Nanobody substitutions against a surface-adhesin E family protein

Target, a surface-adhesin E family protein from Novosphingobium sp.: MRIIKILAAAAVLQLCLAQPALADEPNWVRVTNSDNGESEHWIDSTSLKRKGDLVSYRERAEINDSDTDWASVIAFSQINCKTSMVHPVQLNITYTNGKSETVDNPDPEDWNAIEPDSVGSDIRDYVCKS

Starting nanobody binder, numbered sequentially rather than by an antibody scheme: EVQLVESGGGQVETGGSLRLSCQASGSTSFIDSMAWFRQRPGKEREFVATIKIGSGSTTYGSSVKGRFTISRDNAKSTVYLQMNSLKPEDTAVYYCYAKYLYLESWGQGTQVTVSS

The predicted pose of the binder on its target:
């Protein structure tokens, strides 16, 4: 009885290797700006996960636009590189007053067409290259 | 995606009032702002009013300021445009617009006709 629990405890302690430097540090690559220059769009190149035609990734928008309360957004998104459709999964919004909130997409079928010559198409071109 | 459906358009006499509604459905929790645009006969589409969903802050086009009011009901994912003191030059197709991330959605439009 104690031998099994001691071995399980030792295994748990040995598995605590996930605490140190394995925290995913993002590598933000600037991909594009909006046409009016009021937003900058970045991709975390370390976050790219590919499964067939689907790429999941973390993106960041930095917003300097007096017509919105959003100052920045980190989004977890998926692109279908075959269909050029994007599915935003979750947004972490930082408001201009410094407050933040996380909003989940309740619709797993929320796919949006990516317009040509857009921020979305530049993001697609980046994440779908590999 | 966000789908937008306008209602409340129609014909009204000069000096009258109309209230437009725009109901959003789909991924509405992602919406940053909603707005009204209009396209008058022979003109390009122009800005009318916007509301920030978070703060409720509003901005108006100069030709409608003081006469039109944009408002929202977040519980119903709906924005309204109250149009008072209507003029013949307000005759247009009115479009609802929503912005979310770098994506945008437009409604089909609703006709407003202001007769003399």
């Amino acid at each position: 009885m104690r031998i099994i629990k001691i071995l399980a405890a030792a295994a748990v302690l040995q598995l605590c290797l996930a605490q140190p430097a394995l925290a995913d540090e993002p590598n933000w690559v600037r991909v594009t700006n909006s046409d009016n220059g009021e937003s900058e769009h970045w991709i975390d190149s370390t976050s790219l996960k590919r499964k067939g035609d689907l790429v999941s990734y973390r993106e960041r928008a930095e917003i300097n636009d007096s017509d919105t309360d959003w100052a920045s957004v980190i989004a977890f998104s998926q692109i279908n590189c075959k269909t050029s459709m994007v599915h935003p999964v979750q947004l972490n919004i930082t408001y201009t007053n410094g407050k933040s909130e996380t909003v989940d997409n309740p619709d797993p079928e929320d796919w949006n067409a990516i317009e040509p010559d857009s921020v979305g198409s530049d993001i697609r071109d980046y994440v779908c290259k590999s | 995606e966000v789908q937008l459906v306008e209602s409340g358009g129609g014909q009204v006499e000069t000096g009258g009032s109309l209230r437009l509604s725009c109901q959003a459905s789909g991924s509405t929790s992602f919406i940053d702002s909603m707005a009204w645009f209009r396209q008058r006969p022979g003109k390009e589409r122009e800005f009318v009013a916007t509301i920030k969903i978070g703060s409720g802050s509003t901005t108006y086009g100069s030709s409608v300021k003081g006469r039109f009011t944009i408002s929202r009901d977040n519980a119903k994912s709906t924005v309204y445009l109250q149009m008072n003191s209507l003029k013949p030059e307000d005759t247009a197709v009115y479009y609802c617009y929503a912005k979310y991330l770098y994506l945008e959605s437009w409604g089909q439009g609703t006709q407003v006709t202001v007769s003399s």

No measurements lie behind this account; every structure and outcome was predicted.

Candidate 1. D32→S changed a CDR1 residue that hydrogen-bonded to target T68 and rested on W70. Predicted recognition of the target was about equal to that of the starting design, which stayed. Serine kept only the W70 contact, suggesting that the hydrogen bond contributed little.

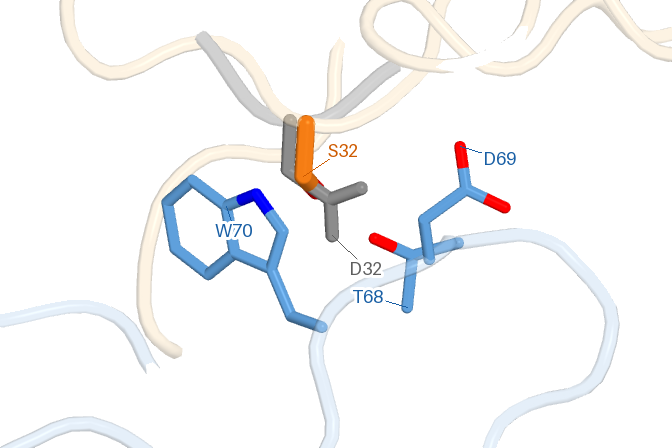
D32→S beside target T68, D69 and W70, with the old side chain gray, the new one orange and target residues blue. In every panel, a dashed line is a polar contact in that particular model; the text counts only contacts that most of the models share.

Candidate 2. K52→L replaced a CDR2 lysine that bonded to the target's S66 backbone, lay along D67, T68 and D69, and formed a salt bridge with D69. The modelled hold was neither tighter nor looser, so lysine stayed. Leucine lost both polar links but covered the same loop, while binder Y102 reached target E59. Covering this loop may have mattered more than pairing charges.

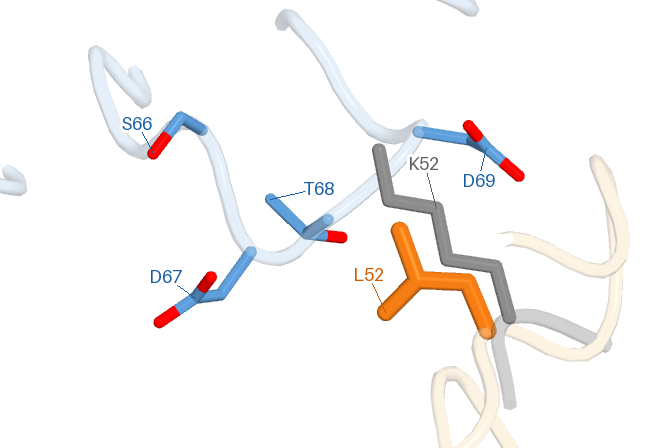
K52→L with target S66, D67, T68 and D69.

Candidate 3. S55→I and Y102→R altered a CDR2 serine hydrogen-bonded to target D69 and a CDR3 tyrosine nestled against target H41, V119, G120 and I123. Predicted binding went down. No reliable complex emerged to separate the effects, though arginine seemed a poor match for that largely nonpolar patch.

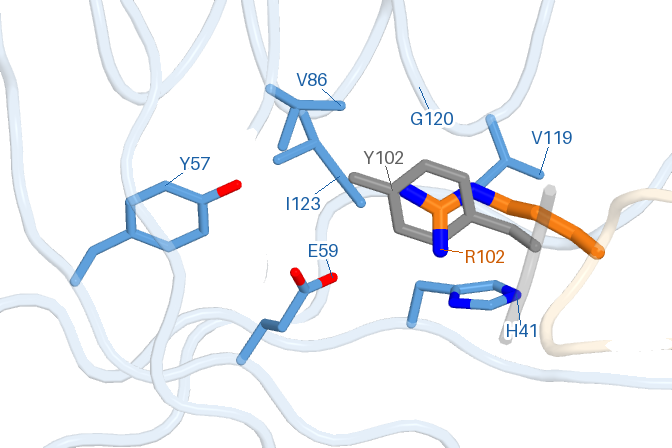
Y102→R with target H41, V119, G120 and I123.

Candidate 4. S29→T, F30→R, D32→Y and L101→F came together. S29 had grazed target V103, D104 and P106, while F30 lay against target P88, L91 and V103 through N105. D32 had touched target T68 and W70, and L101 target V73. The substitutions left the predicted hold looser. The binder's placement was uncertain, so no single cause could be assigned.

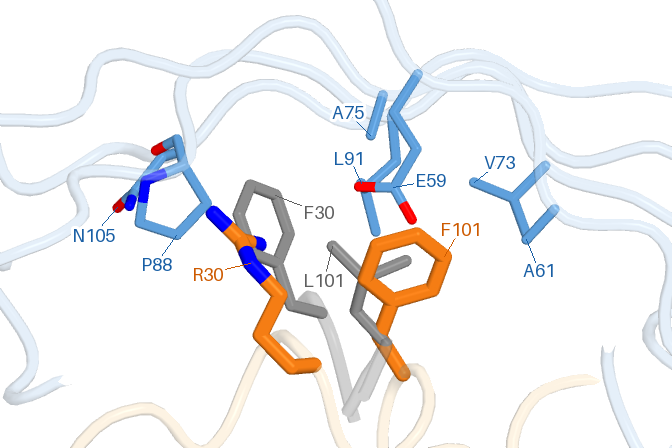
F30→R and L101→F with target V73, P88, L91 and N105.

Candidate 5. G54→E added a side chain where CDR2 had only brushed target D69. Predicted recognition improved, making this the best design so far. Glutamate lay against target D69 and Y95, and that added contact probably outweighed both the nearby negative charge of target E101 and the loss of binder K52's salt bridge.

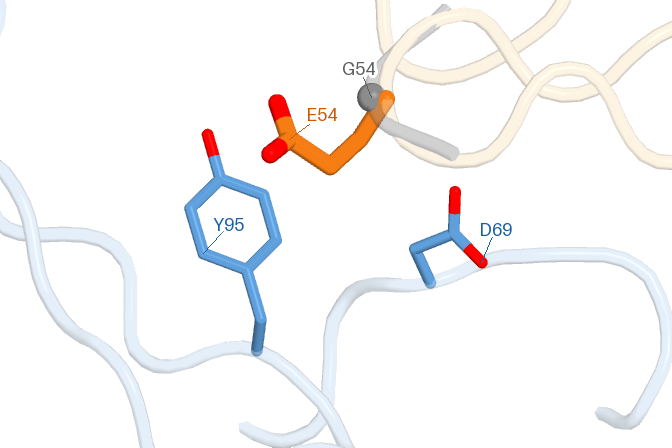
G54→E with target D69 and Y95.

Candidate 6. S33→K and Y100→W replaced a CDR1 serine that skimmed target D67 and a CDR3 tyrosine hydrogen-bonded to target N112. The computed hold was tighter, and both were carried forward. Lysine made a salt bridge with D67 and bonded to its backbone, while tryptophan leaned on target P88 and N112. Binder S27 bonded to target N105, and binder K99 lost its salt bridge with target D65. A positive charge suited the acidic loop and a broad ring suited proline, but either substitution could have supplied the gain.

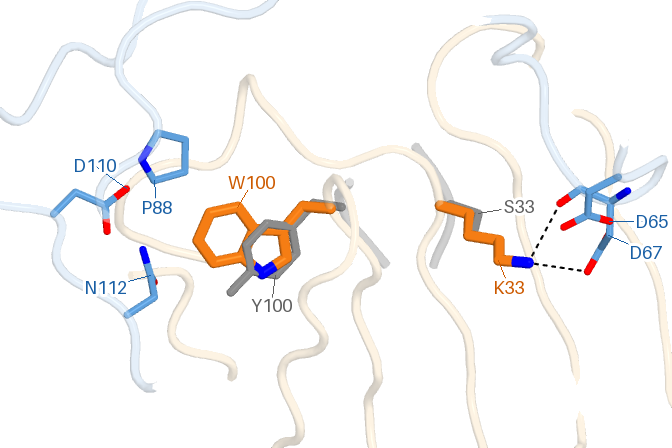
Y100→W and S33→K with target D67, P88 and N112.

Candidate 7. S29→D changed a CDR1 residue in glancing contact with target V103. Predicted binding stayed about level, and serine remained. Aspartate met V103 more fully, but binder K33 lost its salt bridge with target D67, perhaps cancelling any benefit.

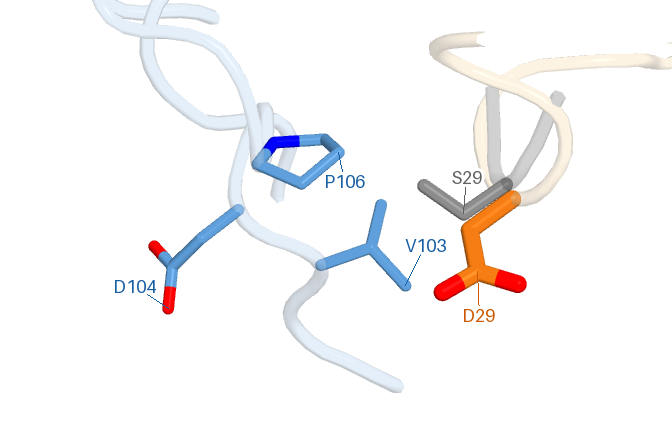
S29→D with target V103, D104 and P106.

Candidate 8. S55→T added a methyl group to the serine that hydrogen-bonded to target D69. It left the modelled hold looser than in the best design so far. Threonine kept the hydrogen bonding and also pressed against D69, so the contacts did not explain the decline.

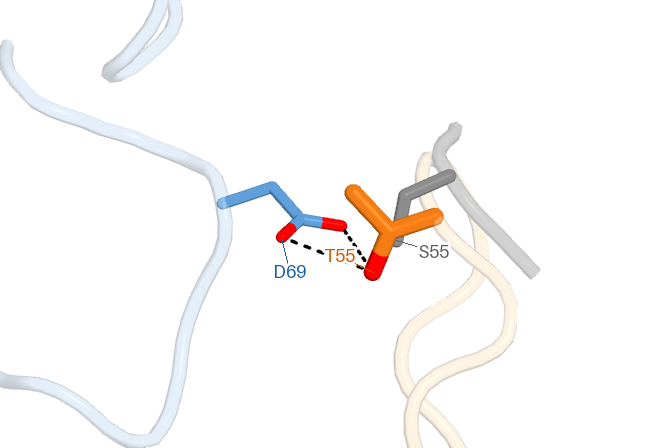
S55→T with target D69.

Candidate 9. S29→Y and Y102→N replaced the serine near target V103 and the ring against target H41, V119, G120 and I123. Predicted recognition was poorer. Y29 reached target P106, but N102 retained only V119. Binder S27, F30 and K33 also lost interactions with target N105, D104 and D67, respectively. Uncovering the target's helical patch was a plausible cost, though not separable from the change at 29.

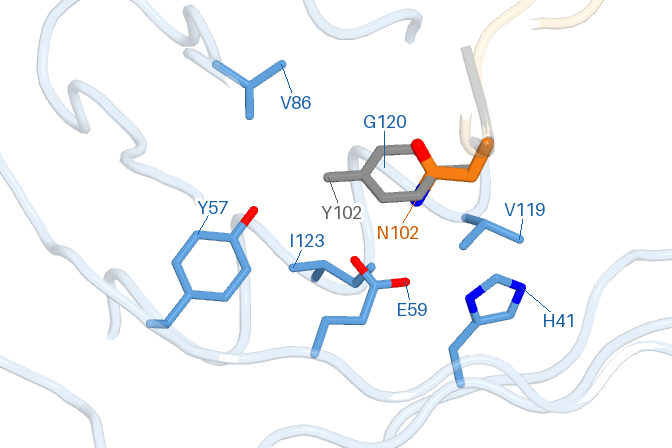
Y102→N with target H41, V119, G120 and I123.

Candidate 10. F30→W, K33→Y, L101→V and Y102→T were combined. F30 had covered the target surface around P88 and L91, K33 had bonded to target D67, L101 had grazed target E59, W70 and V73, and Y102 had covered the helical patch. The predicted hold was far looser. With several contact sites altered and no dependable pose, the cause remained open.

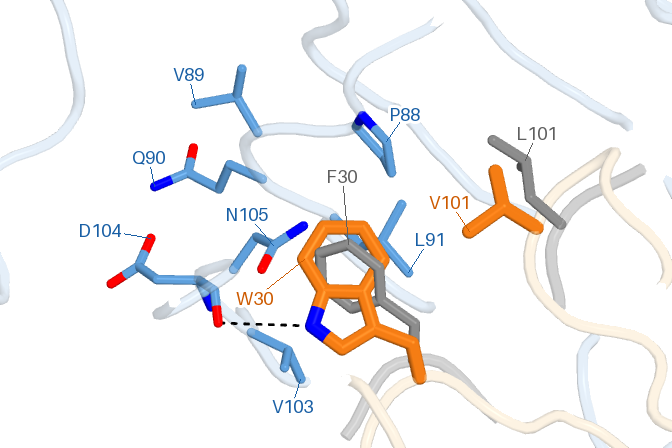
F30→W and L101→V with target P88, L91, V103 and N105.

Candidate 11. F30→I, I31→E, K52→R and L101→H changed the ring on target P88 and L91, the lysine along target S66 through D69, and two residues, I31 and L101, that brushed target W70. Predicted binding fell sharply, and the binder could not be placed with confidence. Losing the flat ring or bringing polar groups near W70 might have contributed.

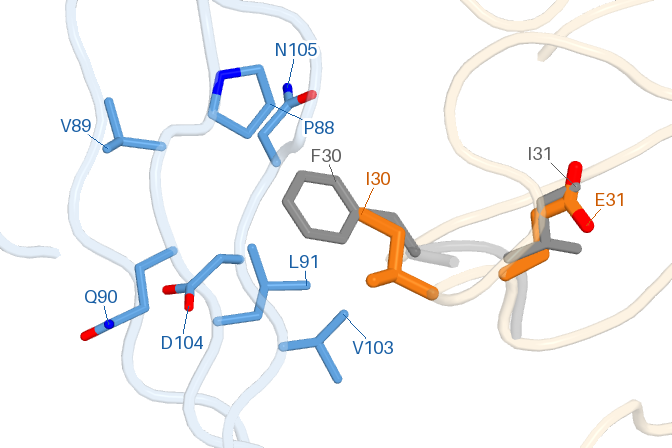
F30→I and I31→E, laid onto the earlier design's pose, with target P88, L91, V103 and N105.

Candidate 12. E54→F replaced the glutamate lying against target D69 and Y95, close to target E101. It left the computed hold about as it was, and glutamate stayed. Phenylalanine touched D69 and Y95 without the charge repulsion, suggesting that a nonpolar ring alone offered no net advantage.

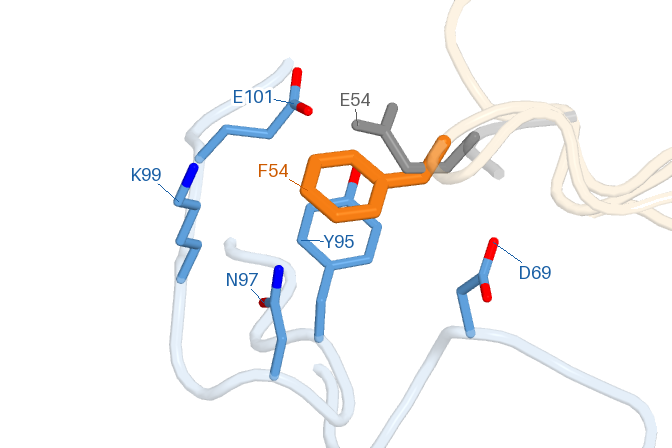
E54→F with target D69, Y95 and E101.

Candidate 13. E54→G removed that same side chain from target D69 and Y95. Predicted recognition was poorer than in the best design so far. Glycine only skimmed D69, and binder K33 traded its bonds to target D67 for a salt bridge with D65, while still touching D67. This reversal supported the inference that position 54 benefited from reaching Y95.

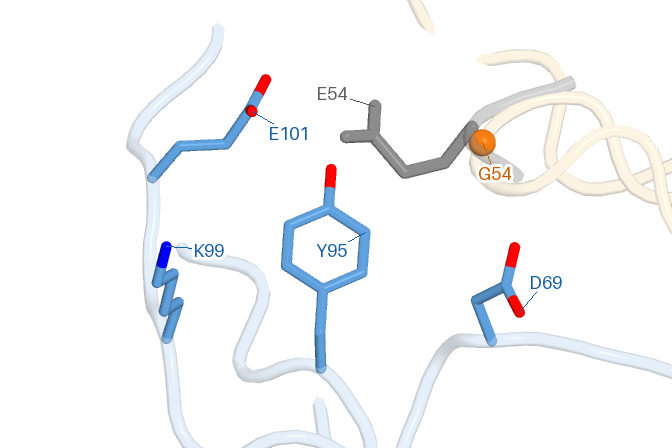
E54→G with target D69, Y95 and E101.

Candidate 14. S27→T, F30→L, W100→H and Y102→D altered a serine bonded to target N105 and D110, along with the rings on target L91, N112 and I123, respectively. The modelled hold was much looser, and no trustworthy arrangement was found. Shrinking several aromatic side chains at once may have removed too much contact surface.

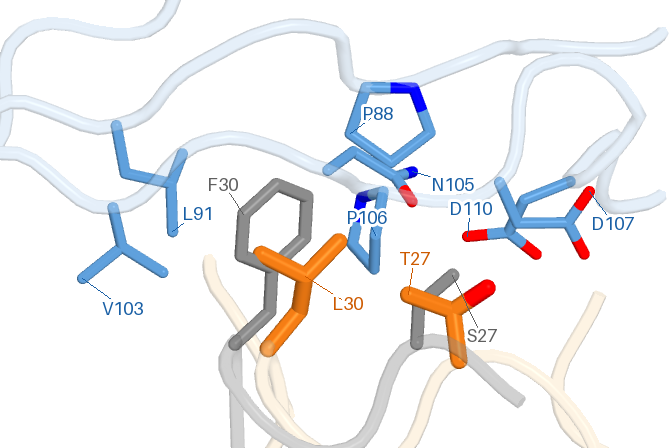
F30→L and S27→T with target P88, L91, N105 and D110.

Candidate 15. E54→Y again replaced the glutamate against target D69 and Y95. Predicted binding went up, and this became the best design so far. Tyrosine touched the same residues, away from which the repulsion with target E101 also vanished. Phenylalanine had done as much without a gain, so the hydroxyl probably mattered, perhaps by suiting the polar surroundings, although the contacts showed no partner for it.

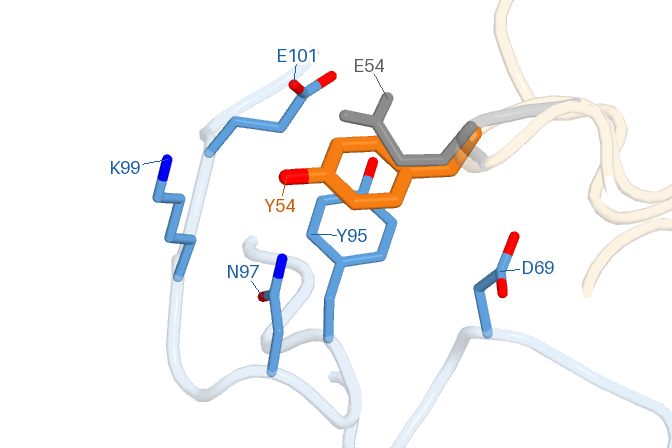
E54→Y with target D69, Y95, N97, K99 and E101.

Candidate 16. S29→D, D32→S, S55→T and L103→F changed residues that touched, respectively, target V103, T68 and W70, D69, and N112. They left the predicted hold tighter, and all were carried forward. D29 rested on target V103, S32 kept W70 and made a backbone hydrogen bond with T68, T55 added contact with D69, and F103 spanned target V86 and N112. Binder K33 moved its salt bridge from target D67 to D65, and binder S27 lost its bond to target D110. The first three substitutions had been neutral or unfavorable singly in earlier designs, but L103→F was never tried alone, so the gain could have come from its ring or from the combination.

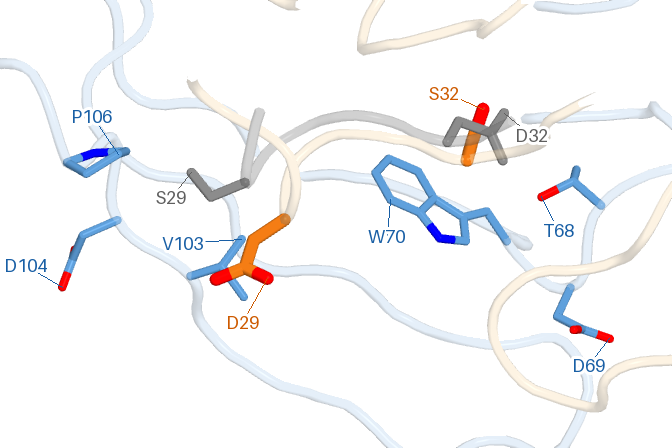
D32→S and S29→D with target T68, W70 and V103.

Candidate 17. I31→V, S32→G, T55→D and Y102→D were made together. I31 had grazed target W70, S32 had touched T68 and W70, T55 had bonded to D69, and Y102 had covered target E59, V119, G120 and I123. Predicted recognition was far poorer. V31 still grazed W70, but G32 lost it. D55 sat near target D69, and D102 near target E59, keeping only V119 as a close contact. Repulsion between acids and lost surface contact probably both contributed.

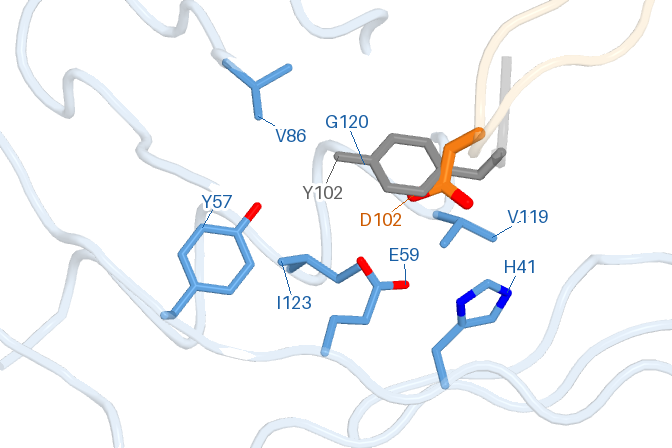
Y102→D with target E59, V119, G120 and I123.

Candidate 18. D29→W, F30→L, K33→Y and Y54→Q replaced the aspartate on target V103, the ring around target P88 and L91, the lysine paired with target D65, and the tyrosine on target D69 and Y95. The computed hold was far looser. W29 took over F30's surface and bonded to target N105 and D110, leaving L30 with only L91. Y33 touched target D67 and T68 without a salt bridge, and Q54 shifted from D69 to W70 while keeping Y95. Tryptophan's broad contact apparently could not offset the other changes.

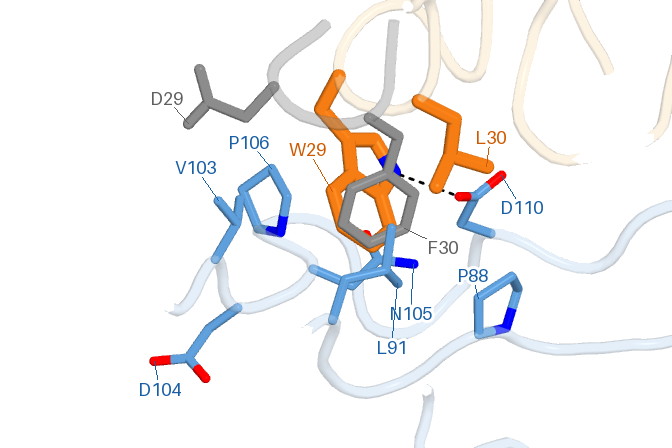
D29→W and F30→L with target P88, L91, V103, N105 and D110.

The best design overall was candidate 16, with a confidently modelled interface and far better predicted binding than the start. It carried S29→D, D32→S, S33→K, G54→Y, S55→T, Y100→W and L103→F.

Final sequence: EVQLVESGGGQVETGGSLRLSCQASGSTDFISKMAWFRQRPGKEREFVATIKIYTGSTTYGSSVKGRFTISRDNAKSTVYLQMNSLKPEDTAVYYCYAKWLYFESWGQGTQVTVSS

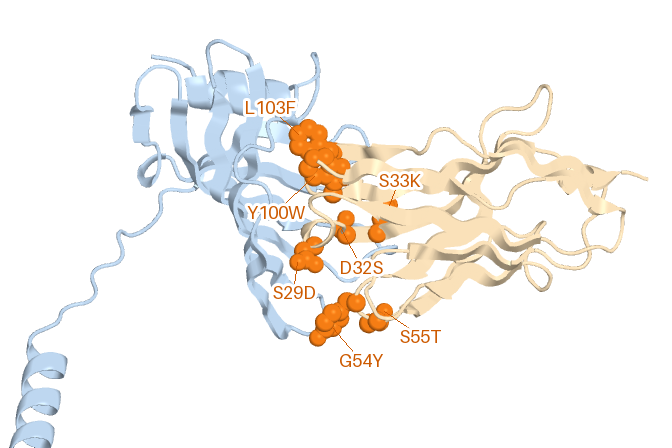
The final complex, with the target pale blue, the binder pale orange and side chains that differ from the start as orange spheres.

The predictions favored aromatic binder side chains at several sites: F30 on target P88, L91 and V103, Y102 on target V119, G120 and I123, and Y54 on target D69 and Y95. The evidence was clearest at 54, where tyrosine outperformed phenylalanine, glutamate and, by extension, glycine. Every candidate replacing F30 or Y102 fared worse, though each carried other substitutions too. Binder F103, on target V86 and N112, and W100 both arrived in improved combinations, but W100 was not among the final contacts.

Along the target's acidic loop from D65 to D69, the predictions favored a binder with lysine at 33, lysine or leucine at 52, and a small hydroxyl side chain at 55. Serine and aspartate both served at binder positions 29 and 32. The changes to avoid, on these predictions, were removing the side chain at 54, giving up the rings at 30 and 102, and placing acids beside target D69 or E59 through binder positions 55 and 102.